A helical minibinder against a DUF2384 protein

This site on a DUF2384 domain-containing protein from Xanthomonadaceae posed a problem of mixed chemistry. Aromatic and aliphatic side chains, which favor burial, lay among charged groups and backbone atoms that need water or a polar partner. A binder of 94 residues had to accommodate both.

Target sequence: MSDRDDWDRFVAAIATEWVDNPTTRKILQLTSDKDLAMAIWACLRSQSLEWMQRAVPVLDGARPIDMLSSESAKDKLRWVLISNPWW

Starting binder: SEEENRELERRFERAMERLREKLERFFEEHPDLENIEEAKEFVEDALEPIERMFRIIMRILGNGDVEFGKKLLRMRLEGSRDRFDRFLEQQLNQ

This is the structural model for those sequences.
Amino acid sequence: MSDRDDWDRFVAAIATEWVDNPTTRKILQLTSDKDLAMAIWACLRSQSLEWMQRAVPVLDGARPIDMLSSESAKDKLRWVLISNPWW
Amino acid sequence: SEEENRELERRFERAMERLREKLERFFEEHPDLENIEEAKEFVEDALEPIERMFRIIMRILGNGDVEFGKKLLRMRLEGSRDRFDRFLEQQLNQ
Repeated sequence: MSDRDDWDRFVAAIATEWVDNPTTRKILQLTSDKDLAMAIWACLRSQSLEWMQRAVPVLDGARPIDMLSSESAKDKLRWVLISNPWW
Repeated sequence: SEEENRELERRFERAMERLREKLERFFEEHPDLENIEEAKEFVEDALEPIERMFRIIMRILGNGDVEFGKKLLRMRLEGSRDRFDRFLEQQLNQ
């Protein structure tokens, strides 16, 4: 099963957690990618925006918000959210 | 099956209890840590995503996607253990 299939299955499982509130609207604005926004919200909830701006060790110190520039960078972010949305 | 899902839930609860005990012992053994209250808050904040992710995994299992749910559970438990071990080591180096 490919990494993209894993991502699609994960998003399908967490899609029902998406709600419309000021935080989720900002996540969607920052990501311009609904699936990614839903995954960030499901994993981090109220900490989503802070996490997106924090230097994250599993991303080698990069900030998630800086990983939105290409599909390749976003793939790293997707993997972190599936496997280990840490910190 | 429902029986398998209940067993996985019990195993998760036991794993979380052991993790909380390990963290509690760490703070008891190192009462002189600089900013110890901030470190305790970080740990509590870090545990919430893990518990939330477990609920998502149980939903995947309940939908019948057993192998995917088990795959995610193994990855998340392994990653979380490593993260807390590194965090504790960093606190000792302050």

All structures and binding outcomes were computed rather than measured. Each mutant was made from, and compared with, the best design so far, called the template. Mutated positions always belong to the binder.

The first mutant changed I to H at position 56 and F to Q at position 68. I56 had packed against target I14 and E17, and F68 against target D6, R9 and F10. Judged against the template, the pair was predicted to diminish binding. No reliable pose emerged. Both mutations put polar groups in place of hydrocarbon, which probably weakened packing.

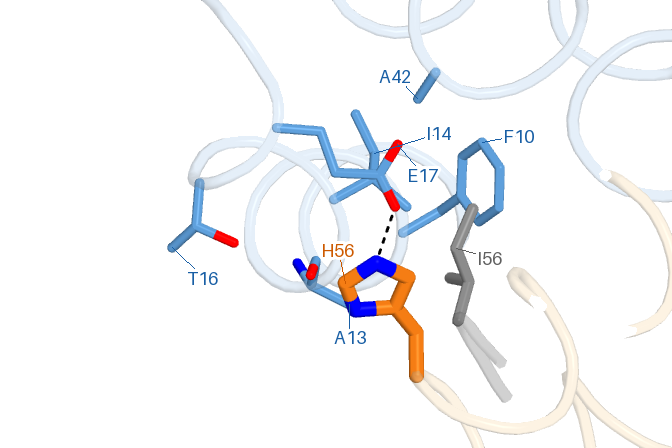
I to H at position 56 near target F10, I14 and E17, with the old side chain gray, the new one orange and target residues blue. These views use one predicted model apiece and draw its polar contacts as dashes; the text follows the consensus of the predictions, so the two can differ.

Next came K to F at position 71, R to N at 83 and F to M at 84. K71 had formed a salt bridge with target D6, R83 had lain against target V58, N84, W86 and W87, and F84 had lacked a steady contact. Predicted affinity rose, and this mutant became the template. F71 met target W79, N83 hydrogen-bonded to the backbone of target W86, and M84 reached target W87. Better contact with these tryptophans may have outweighed the lost salt bridge.

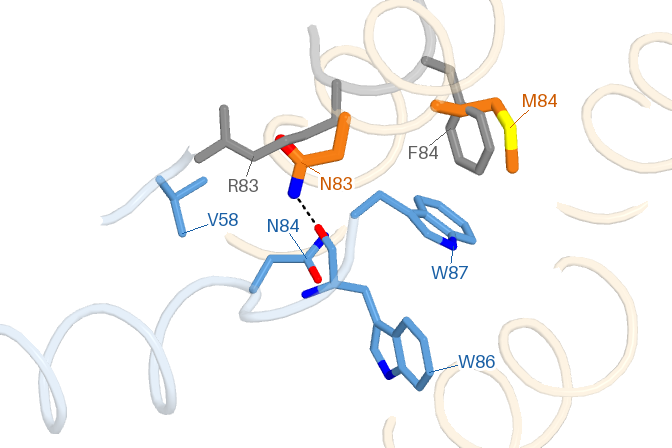
R to N at position 83 and F to M at 84, with target V58, N84, W86 and W87.

Another mutant combined F to G at position 42, F to Q at 68 and F to L at 87. F42 and F87 had both touched target W87, while F68 had covered target D6, R9 and F10. The modelled grip loosened greatly, leaving no dependable pose. Removing three aromatic rings plausibly stripped packing from both ends of the interface.

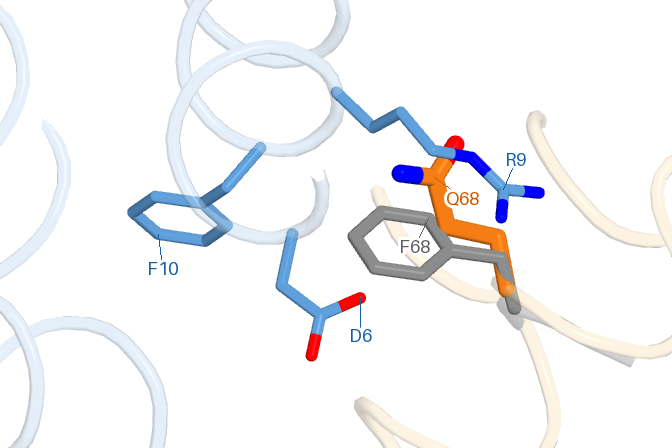
F to Q at position 68, laid onto the earlier design's pose, with target D6, R9 and F10.

R to N at position 76 was paired with F to W at 87. R76 had bonded to the backbone of target L81 and touched target S83, and F87 had rested on target W87. The binder was expected to bind more tightly, and both mutations were kept. N76 bonded to the backbone of target I82 instead, and the larger ring at 87 still met target W87. Either could have improved the fit, as could new bonds from binder D45 and R52 to target Q47 and C43.

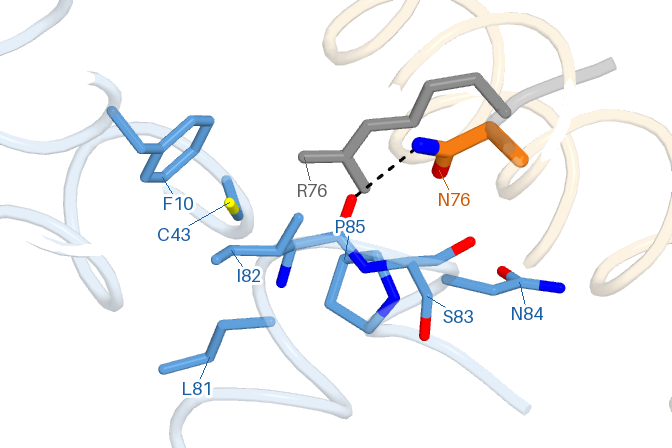
R to N at position 76, with target L81, I82 and S83.

R to Y at position 52 came with I to Q at 60. R52 had bonded to the backbone of target C43, despite the like charge of target R45 nearby, and I60 had packed on target A13. Against the template, predicted binding was greatly diminished. The complex could not be placed with confidence. Relieving charge repulsion perhaps failed to repay the loss of a hydrogen bond and a nonpolar contact.

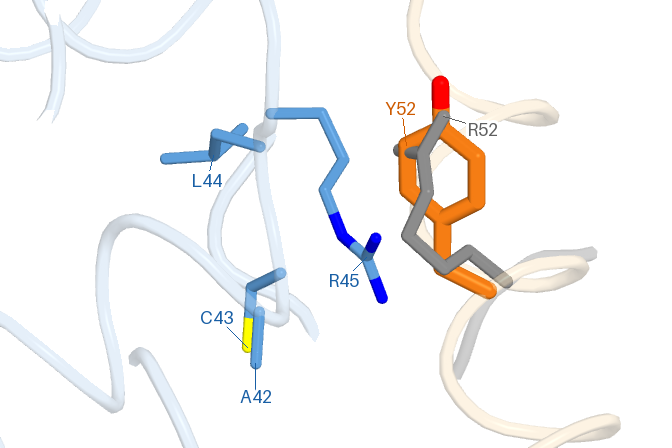
R to Y at position 52, with target C43 and R45.

The next mutant carried F to L at position 68, L to V at 72 and M to Q at 84. The old residues had touched the target at D6, R9 and F10, at I82, and at W87, respectively. A large loss of affinity was predicted, with no trustworthy pose. Two smaller side chains and one more polar one probably buried less nonpolar surface.

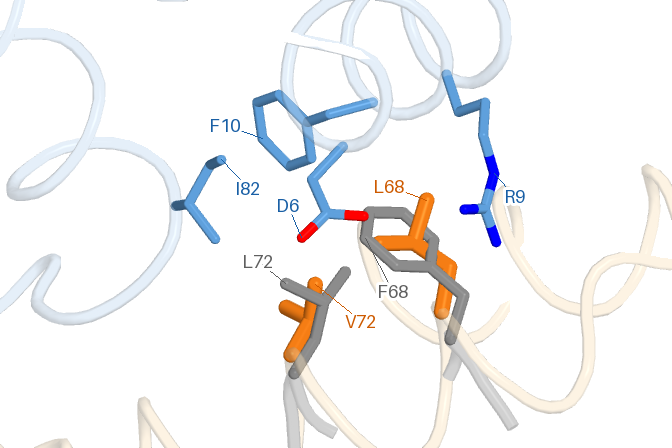
F to L at position 68 and L to V at 72, with target D6, R9, F10 and I82.

M to F at position 84 and W to F at 87 restored two starting residues where both side chains had been touching target W87. The computed grip loosened. Both phenylalanines still reached that tryptophan, so the contacts did not explain the result. The comparison nevertheless favored M84 and W87 as a binder pair.

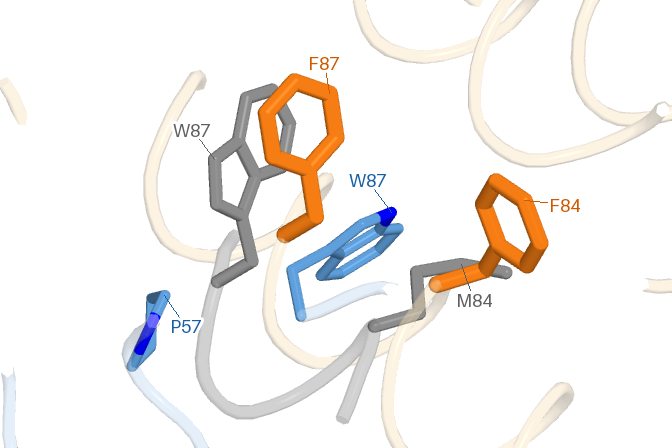
M to F at position 84 and W to F at 87, with target P57 and W87.

F to L at position 68 was then combined with M to D at 84, altering the contacts with target D6, R9 and F10 and with target W87. This mutant was expected to bind far less tightly, and its pose was uncertain. Leucine lacks the broad face of a ring, and aspartate is costly to dehydrate against tryptophan, so either might have been responsible.

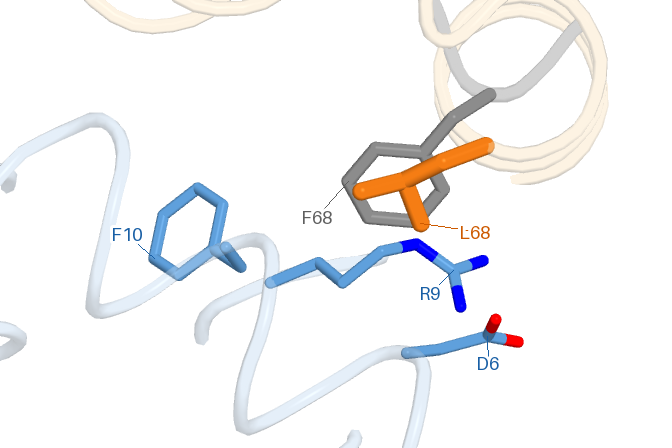
F to L at position 68, with target D6, R9 and F10.

V to G at position 43 accompanied N to E at 83. V43 had made no steady contact, whereas N83 had touched target V58 and W87. Compared with the template, the pair was predicted to weaken binding severely. E83 kept only target V58, and binder D45 lost its bond to target Q47. A charge may have suited this nonpolar patch poorly, and glycine may have destabilized the second helix.

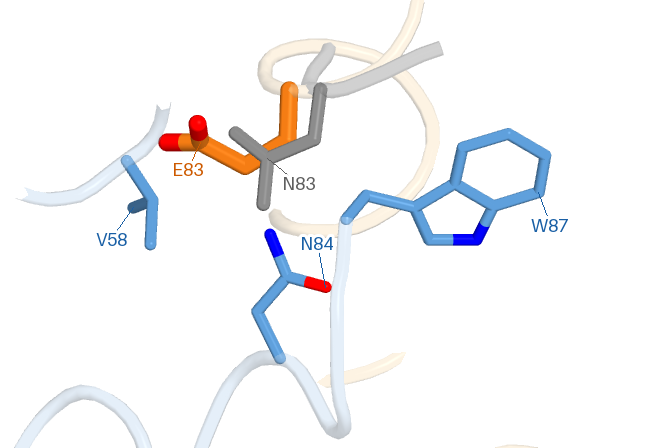
N to E at position 83, with target V58, N84 and W87.

Another mutant joined E to R at position 48, D to N at 65 and L to F at 72. E48 had grazed target Q47, D65 had formed a salt bridge with target R9, and L72 had packed on target I82. Predicted affinity fell steeply, and no convincing pose remained. The lost salt bridge, added positive charge near target R45 and crowding at 72 were all possible causes.

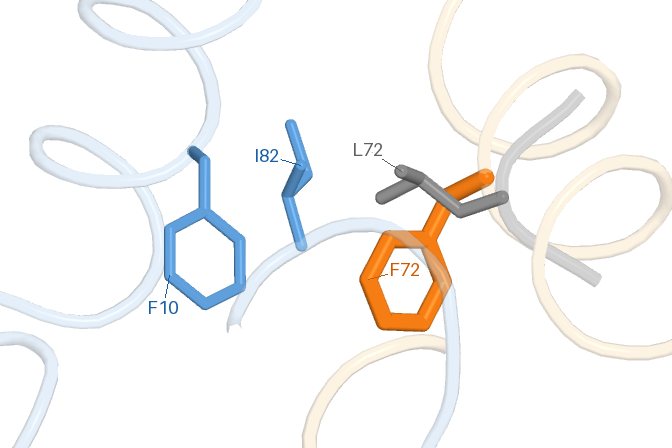
L to F at position 72, with target F10 and I82.

F to H at position 42, P to T at 49 and R to K at 52 followed. F42 had touched target W86 and W87, P49 target L44, Q47 and W86, and R52 target C43 and R45. The modelled grip slackened sharply. Each replacement retained just one partner, respectively target W87, W86 and R45, and the bond to the target C43 backbone vanished. Thinner packing along the second helix was a likely cause.

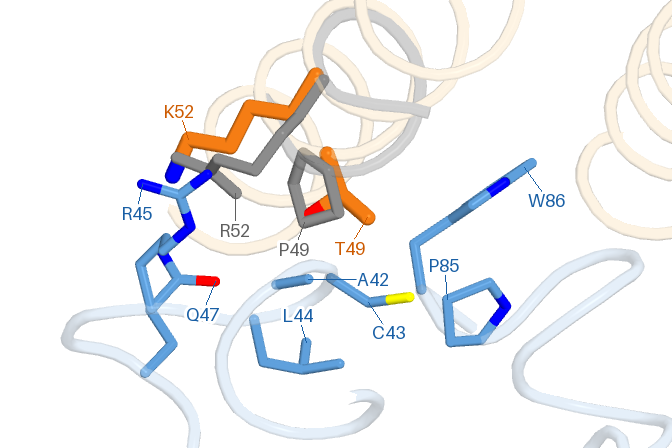
P to T at position 49 and R to K at 52, with target C43, L44, R45, Q47 and W86.

M to I at position 75 was paired with G to Q at 79. M75 had packed on target W79 and S83, and the backbone of G79 had bonded to target N84. Tighter binding was expected, and this mutant became the template. I75 kept the same partners, Q79 lay against target S83 and N84, and binder F42 gained a backbone bond to target W86, although binder F71 left target W79. Replacing glycine may also have steadied the third helix.

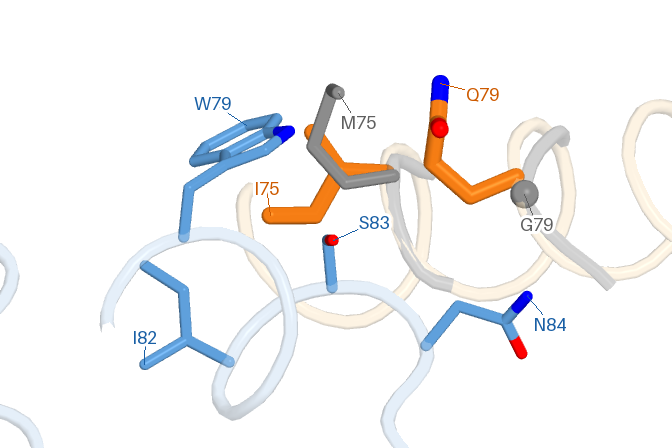
M to I at position 75 and G to Q at 79, with target W79, I82, S83 and N84.

Next were D to E at position 45, R to Q at 52 and L to A at 72. D45 had touched target W86, R52 target C43 and R45, and L72, only lightly, target F10 and I82. Relative to the template, predicted binding was much weaker. E45 bonded to target Q47 and Q52 to target E17 and A42, but A72 had no steady partner and binder F42 lost its bond to target W86. The new hydrogen bonds apparently did not compensate.

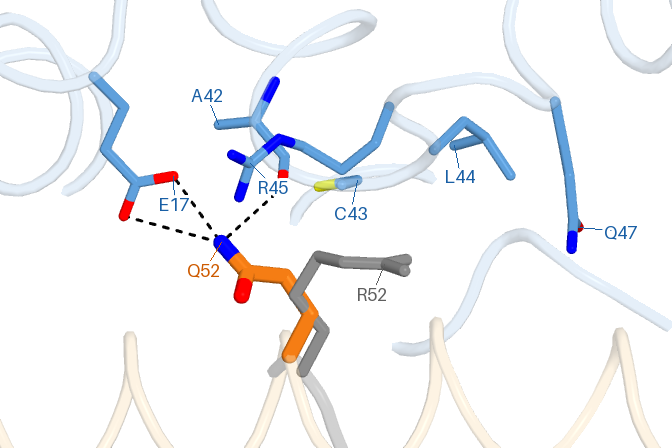
R to Q at position 52, with target E17, A42, C43 and R45.

R to V at position 59 came with L to W at 72 and I to L at 75. R59 had bonded to the target A13 backbone and paired with target E17, L72 had brushed target F10 and I82, and I75 had touched target W79 and S83. The predicted loss of affinity was large. V59 packed on target I14 and E17 without a salt bridge, W72 engaged target F10 and I82, and L75 kept its partners. The pose shifted, perhaps to accommodate the bulk at 72, and binder F42 left target W86 and W87.

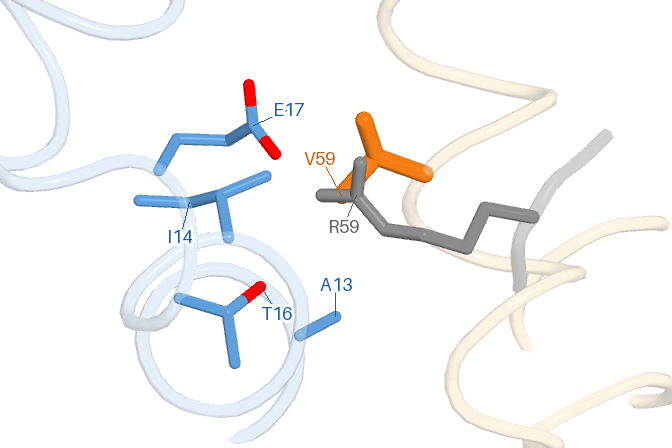
R to V at position 59, with target A13, I14 and E17.

F to S at position 68 and N to W at 83 replaced residues that had touched target D6, R9 and F10, and target V58 and W87, respectively. The computed grip loosened drastically, with no credible pose. Serine probably left a gap, while tryptophan may have crowded its neighbors.

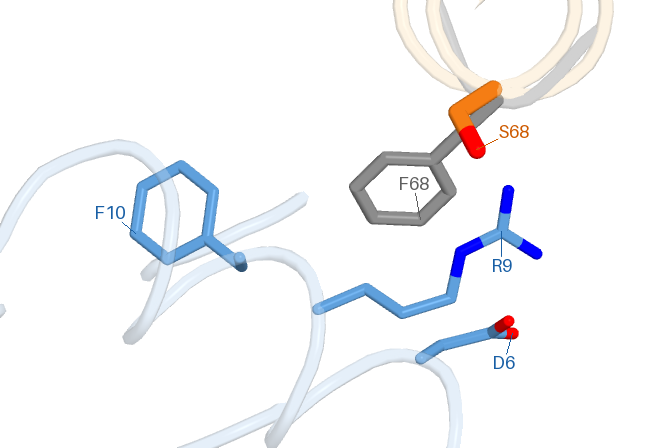
F to S at position 68, laid onto the earlier design's pose, with target D6, R9 and F10.

A further mutant carried E to P at position 34, V to A at 43 and Q to A at 79. E34, in a loop, had lacked steady contacts, V43 had touched target W87, and Q79 target S83 and N84. The binder was expected to bind more tightly, and all three were kept. P34 stayed out of contact, A43 retained target W87, A79 retained target S83, and binder F42 and W87 both reached target P57. Small, helix-favoring alanines may have allowed a closer approach, and proline may have stiffened the loop.

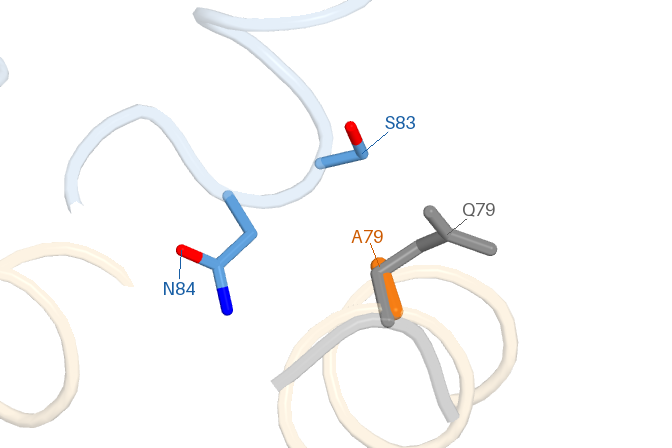
Q to A at position 79, with target S83 and N84.

That mutant was the best overall, with a confidently modelled interface and far better predicted binding than the start.

Final binder: SEEENRELERRFERAMERLREKLERFFEEHPDLPNIEEAKEFAEDALEPIERMFRIIMRILGNGDVEFGKFLLRINLEASRDNMDRWLEQQLNQ

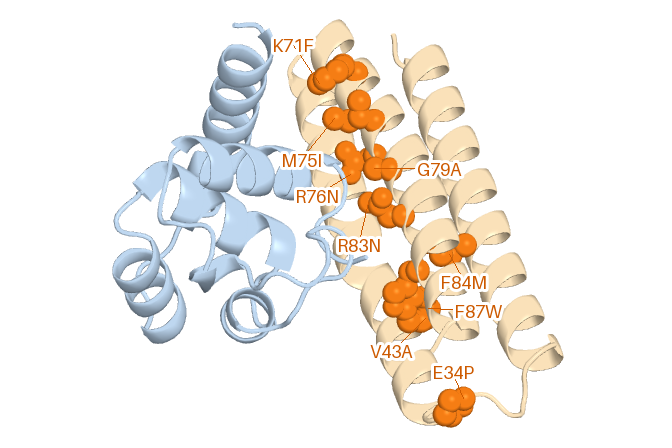
The whole final complex, with the target pale blue, the binder pale orange and side chains that differ from the start as orange spheres.

The predictions favored nonpolar cover for target P57, W86 and W87, supplied by binder F42, A46, P49, M84 and W87, with a small, neutral N83 alongside. At the other end they favored an aromatic ring at binder position 68 against target F10, with M53, I56 and I60 packing nearby and R59 and D65 pairing with target E17 and R9. Between these patches, compact binder residues I75, N76 and A79 suited the target stretch around I82 and S83, and arginine remained preferred at binder position 52 despite the neighboring like charge.

The predictions disfavored losing the ring at 68, resizing L72, placing acids at 83 or 84, and putting glycine at 42 or 43. Because every mutant combined mutations, these preferences were inferred from groups and not established for any single position.